# Side chains at the interface of a minibinder and a PRD domain protein

The target was a PRD domain-containing protein from Solobacterium, possibly a single domain of it: MIDKNSIIERLDILREANIISPTVRKKSELVVNRFLDISDDFDQEKMDVFCVHLAIALSRVEKGECESETDENIVAEIKKNGNYNEASKILNEIEDLFQMEIPEGEKILLLIHICNLLER

The starting binder was a 90-residue miniprotein: MLRLRAEIRERPGGRWELRVTYRVGDDEEREIAESFHREVKIFVAGLLVEIELESPTTFIVPVRTSEKSVRRIASDLEIFAMVNNRLRER

A model of the two together, with the target as the first chain:
Amino acid sequence: MIDKNSIIERLDILREANIISPTVRKKSELVVNRFLDISDDFDQEKMDVFCVHLAIALSRVEKGECESETDENIVAEIKKNGNYNEASKILNEIEDLFQMEIPEGEKILLLIHICNLLER
Amino acid sequence: MLRLRAEIRERPGGRWELRVTYRVGDDEEREIAESFHREVKIFVAGLLVEIELESPTTFIVPVRTSEKSVRRIASDLEIFAMVNNRLRER
């Protein structure tokens, strides 16, 4: 069972430090809510780390400062992950929810984290 | 308070690594450093790498990507450290 207060504290810290905008803070919480709707047995520490990484990534997208490089070896490795299809589906839903196109380099990084979250 | 120093080092063959040193002084700082270390392990696992321990307070992130990516990883780690410090203040 995930303690959402742990996640909220982290998002609030990022907001108070002006690392993320009010818009990114809100989007980050909504994305986390979607993950909690998908499953109630995610690892707490992985979710805590993920929420910070997610917020920072969304901030980069908002600022137009995204990682643009794609490592073919990393892409090939993540596509072999048994959770790749589920992770890709989730990320596509996030893009649709916020009507955004996440640059491929940043998307690959997020997919790796999502695959790690889905690991049983 | 967690005091973190990150050094970016170029390796032969155009590869890069990040050497992170942090201070572990009193019992509270040790607990914060241990919590941070666990979060770093989770974060770098999401980058498909494993840290290499040089000492209890120094680790290497062996990066397989560009200098630009290494600098972003260092920046992200500084943010994680800031979050950990502020969690202890609350």

The site was mostly helical. Binder helix 1 lay against target E45, K46, V49 and H53. Helix 2 ran from target E67 and R60, past I56 and V52, to a patch around R10 and I13. All structures and binding effects here came from computation, and none was measured. Each design added swaps to the incumbent, the best design up to that point.

## Helix 1 and the end of helix 2

The first design swapped R to V at position 38, and relative to the incumbent, predicted binding deteriorated. In helix 1, R38 had formed a salt bridge with target E45. Valine, short and uncharged, hardly reached that glutamate, so the missing charge pair was the likely cost.

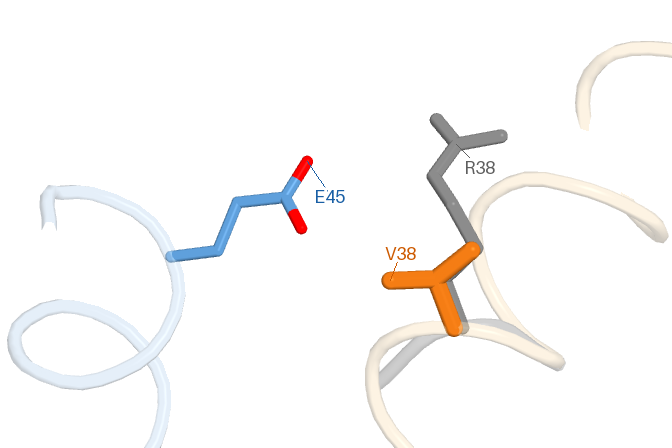
R to V at position 38 beside target E45, with the old side chain gray, the new one orange and the target's residues blue. Dashes in these pictures mark polar contacts in a single prediction; a bond that most other predictions lack is treated as absent in the text.

The next design combined R to H at position 64, K to R at position 68 and L to A at position 87. Its predicted affinity stood below the incumbent's. Loop residue R64 and helix 2 residue K68 had only brushed the target, and their replacements made no lasting contact. L87, late in helix 2, had rested on target E9, R10 and I13, which alanine scarcely reached. Binder E39 also lost its salt bridge to target R10, and no single swap could be blamed.

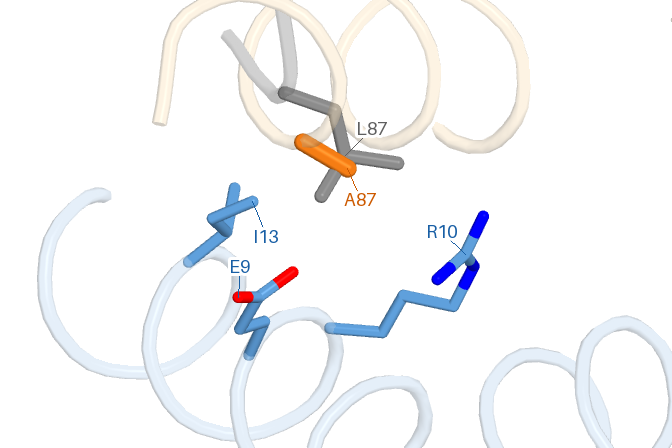
L to A at position 87, with target E9, R10 and I13.

Swapping G to Y at position 46 left modelled engagement of the target about the same. Glycine in helix 1 had grazed target L109, I112 and H113, whereas tyrosine settled against these and H53. Binder F43 gained contacts too, but binder L48 came off target I112. The fuller packing brought no clear advantage, and the swap was not kept.

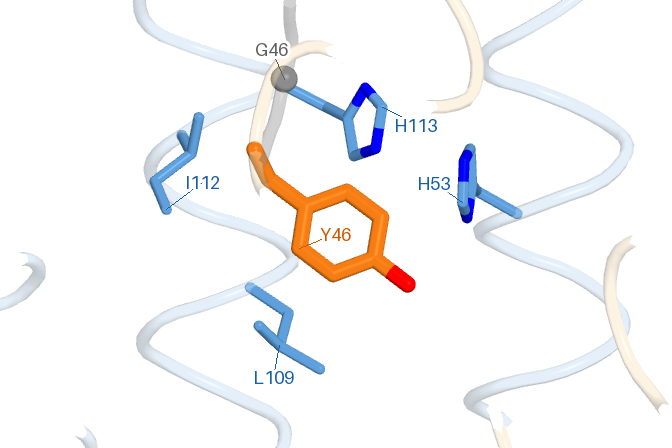
G to Y at position 46, with target H53, L109, I112 and H113.

A design with L to G at position 87 was predicted to bind worse than the incumbent. Without a side chain, the position only skimmed target E9 and I13. Binder R72 gained a salt bridge to target E106, which apparently could not make up for leucine's packing. Glycine also tends to destabilize helices.

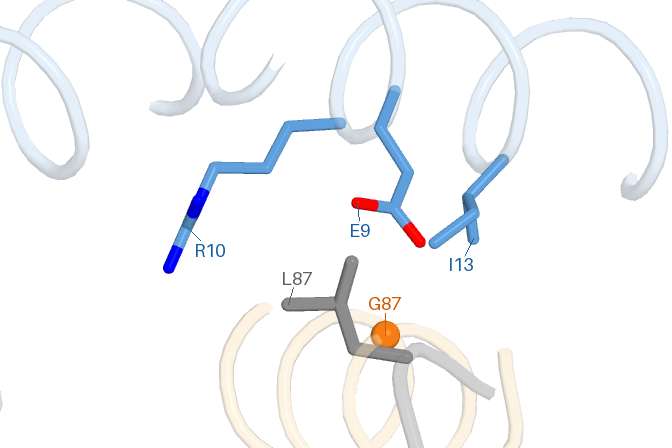
L to G at position 87, with target E9, R10 and I13.

With R to Y at position 86, the binder was expected to bind less readily. Both side chains leaned from helix 2 onto target I13, so the contacts did not explain the loss.

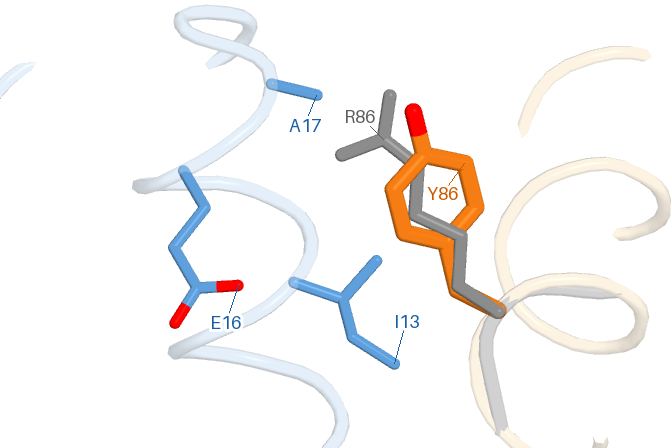
R to Y at position 86, with target I13, E16 and A17.

## Nonpolar side chains along both helices

After I to V at position 42, computed binding weakened relative to the incumbent. I42 in helix 1 had spanned target E45, K46 and V49. Valine, one carbon smaller, held K46 and V49 but fell short of E45, suggesting that isoleucine's reach mattered.

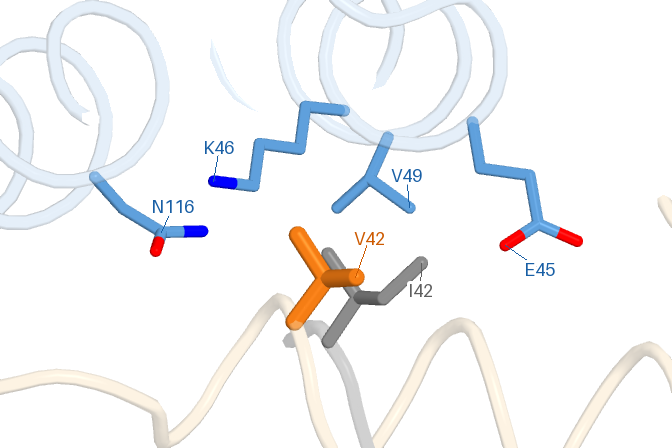
I to V at position 42, with target E45, K46, V49 and N116.

Predicted affinity after L to R at position 47 stood below the incumbent's. This helix 1 leucine had lightly touched target L109 and I112. Arginine instead paired with target E119, while binder E39 lost its salt bridge to target R10. The new charge pair may have come at the price of a less favorable overall fit.

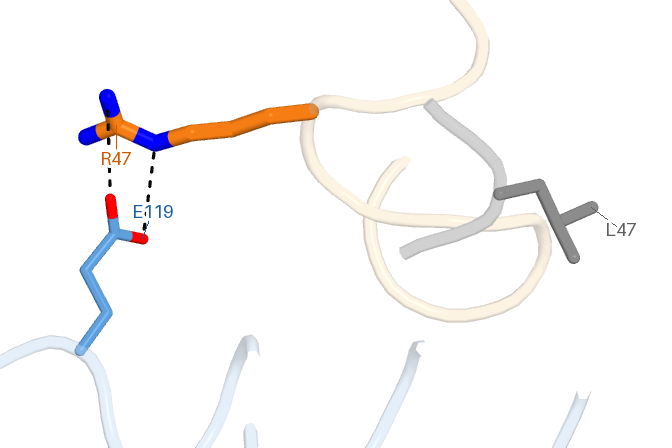
L to R at position 47 with target E119, the old binder laid onto the new pose.

The outcome of M to S at position 82 was a loss in modelled engagement. From helix 2, methionine had covered target I13 and A17. Small, polar serine made no stable contact, probably leaving that nonpolar surface more exposed.

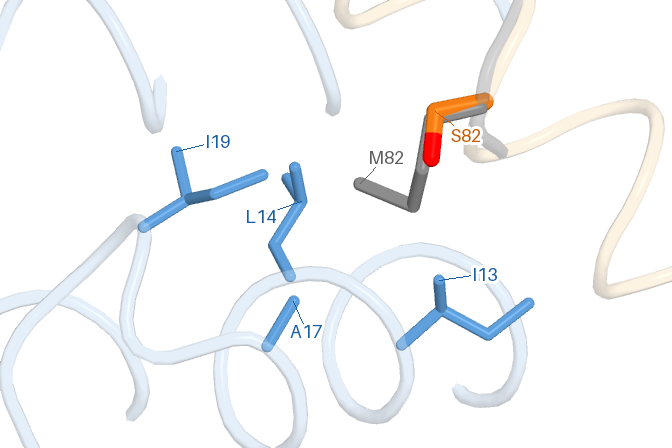
M to S at position 82, with target I13, L14, A17 and I19.

Another design joined F to S at position 43, A to W at position 45 and L to M at position 87. Against the incumbent, its predicted binding came out worse. In helix 1, serine gave up the ring's packing against target H53, while tryptophan gained a hold on target I112 and N116. Methionine kept leucine's partners. Losing the ring was a plausible cause, though these swaps were not tested separately.

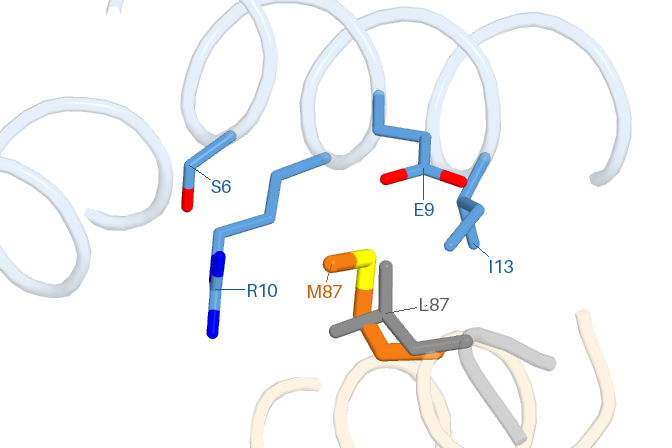
L to M at position 87, with target S6, E9, R10 and I13.

With F to Y at position 43, the binder was predicted to bind more readily, and it replaced the starting design as incumbent. Tyrosine lay against target H53 as phenylalanine had, and binder R72 stopped resting on target E67. A hydroxyl may suit the polar surroundings of a histidine, but no new hydrogen bond appeared, and the contacts left the gain unexplained. Y43 was carried forward.

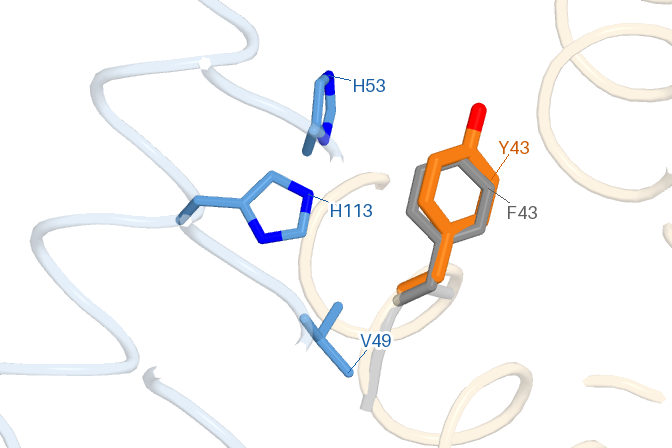
F to Y at position 43, with target V49, H53 and H113.

## Around target V49 and its flanks

The next design swapped A to E at position 45, G to S at position 46 and F to N at position 80. Relative to the new incumbent, predicted binding deteriorated sharply. In helix 1, the glutamate found no lasting partner, while serine met target H113 and hydrogen-bonded to N116. In helix 2, F80 had covered target V49 and V52, but asparagine only grazed V52. Putting a polar amide opposite these valines probably hurt, although the added charge could also have contributed.

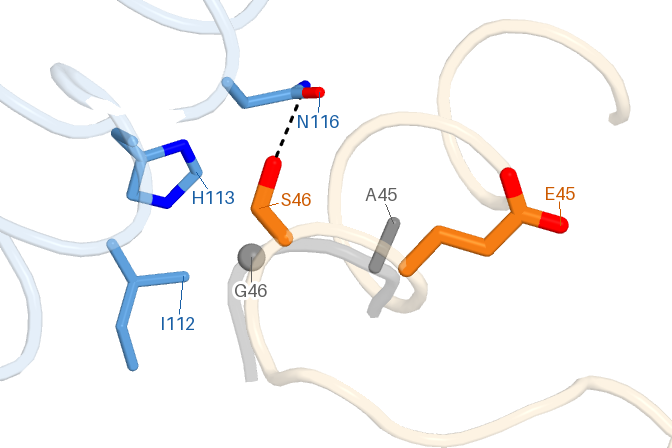
G to S at position 46 and A to E at position 45, with target I112, H113 and N116.

After E to L at position 39, I to L at position 79 and L to F at position 87, computed affinity stood far below the incumbent's. L39 in helix 1 still touched target V49 but could not form the salt bridge to R10. L79 in helix 2 kept target I56 and added I19. F87 reached target S6 but left I13, and nearby, binder M82 and V83 came off target A17 and I13 respectively. The broken charge pair and the loosened nonpolar patch were both plausible causes.

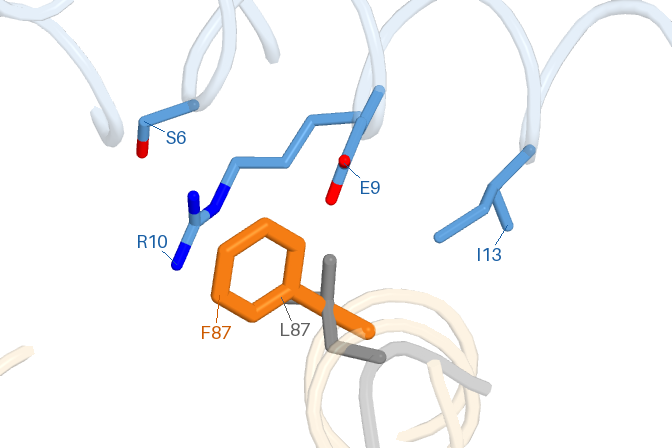
L to F at position 87, with target S6, E9, R10 and I13.

Combining E to Q at position 39, I to L at position 42 and L to F at position 48 brought a loss in predicted engagement. Glutamine, similar to glutamate in shape but neutral, stayed on target V49 and lost the salt bridge to R10. L42 kept isoleucine's partners, and the loop residue at 48 traded target I112 for I74 while holding E77. The result fitted a need for negative charge at 39 without isolating it.

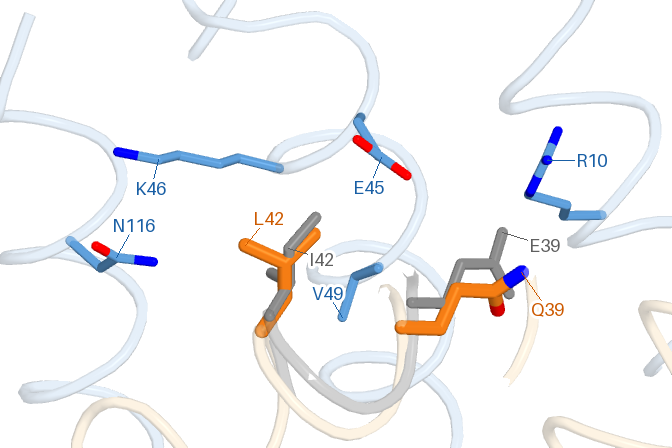
I to L at position 42 and E to Q at position 39, with target R10, E45, K46, V49 and N116.

A design carrying I to V at position 42, S to G at position 66 and L to M at position 87 was modelled to bind worse than the incumbent. Valine again missed target E45. Loop position 66 still only brushed target E69, and methionine retained leucine's contacts. Valine was the leading suspect, having already fared worse alone.

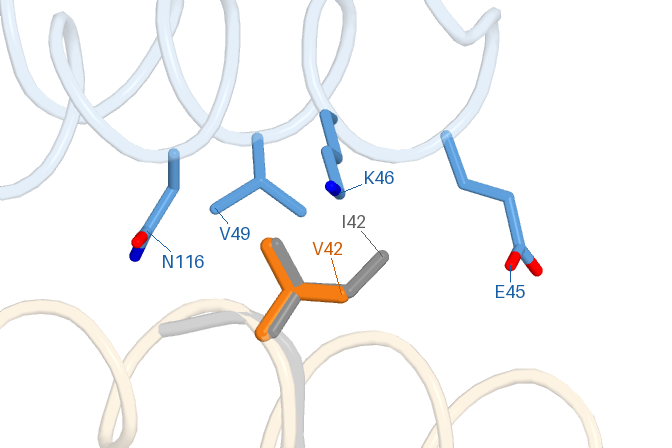
I to V at position 42, with target E45, K46, V49 and N116.

## The surfaces near target R60 and H113

With L to I at position 4, R to Q at position 72 and I to R at position 73, the binder was expected to bind more readily. This design became the incumbent, with all three swaps retained. Loop position 4 had no persistent target contact before or after. R72 in helix 2 had formed a salt bridge with target E106 but also pressed against the positively charged target R60. Neutral glutamine gave up the bridge, stayed against R60 and hydrogen-bonded to the backbone of target E65. Binder S66 and K68 gained hydrogen bonds to target E67 and the E65 backbone, respectively.

Relief of repulsion was at best a partial explanation, because the new R73 put its own positive charge near target R60. The hydrogen bonds to the target loop may have helped, but the credit belonged to the swaps as a set.

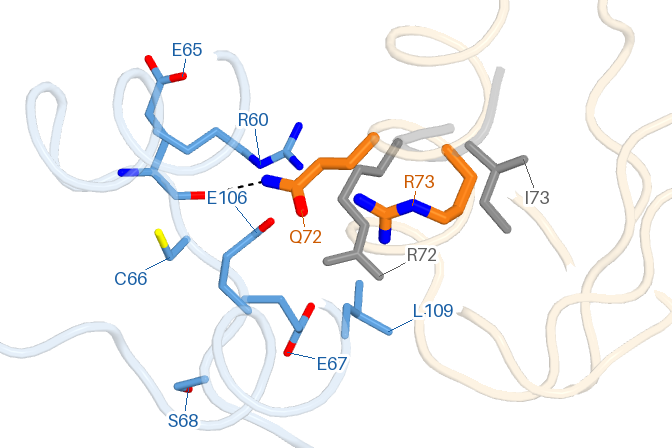
R to Q at position 72 and I to R at position 73, with target residues including R60, E65, E67 and E106.

After G to S at position 46 alone, predicted binding remained about level with the incumbent's. Serine nestled against target I112 and H113, while binder K68 lost its hydrogen bond to the target E65 backbone. As with tyrosine, filling this space seemed to offer little, and glycine stayed. The result also suggested that serine alone had not caused the earlier steep drop.

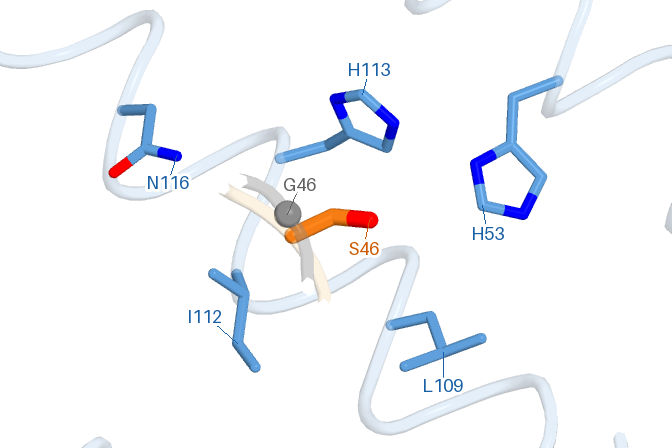
G to S at position 46, with target H53, L109, I112, H113 and N116.

## The whole interface

The best design carried L to I at position 4, F to Y at position 43, R to Q at position 72 and I to R at position 73. Its interface was modelled with confidence, and its predicted binding was far better than the starting design's.

Its sequence was: MLRIRAEIRERPGGRWELRVTYRVGDDEEREIAESFHREVKIYVAGLLVEIELESPTTFIVPVRTSEKSVRQRASDLEIFAMVNNRLRER

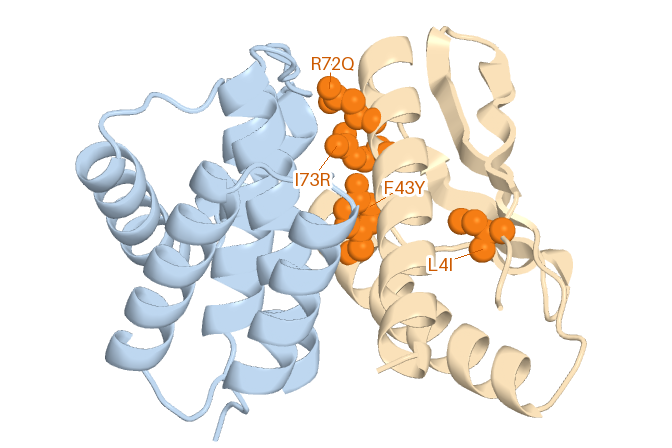
The whole final complex, with the target pale blue, the binder pale orange and side chains that differ from the start as orange spheres.

On helix 2, the predictions favored substantial nonpolar side chains: M82 and L87 over the target I13 patch and, judging from a combined design, F80 over target V49 and V52. Arginine was preferred to tyrosine at 86. Near target R60, which paired with binder D76, they favored Q72 and R73, tested only together and alongside I4.

On helix 1, they favored a positive R38 opposite target E45, the full reach of I42, tyrosine at 43 against target H53, and probably a negative E39 opposite target R10. Position 46 tolerated small and large side chains without clear benefit. The changes to avoid were shrinking the side chains at 42, 82 or 87, breaking the salt bridge at 38, placing arginine at 47 and, less certainly, neutralizing 39 or replacing the rings at 43 and 80 with small polar groups.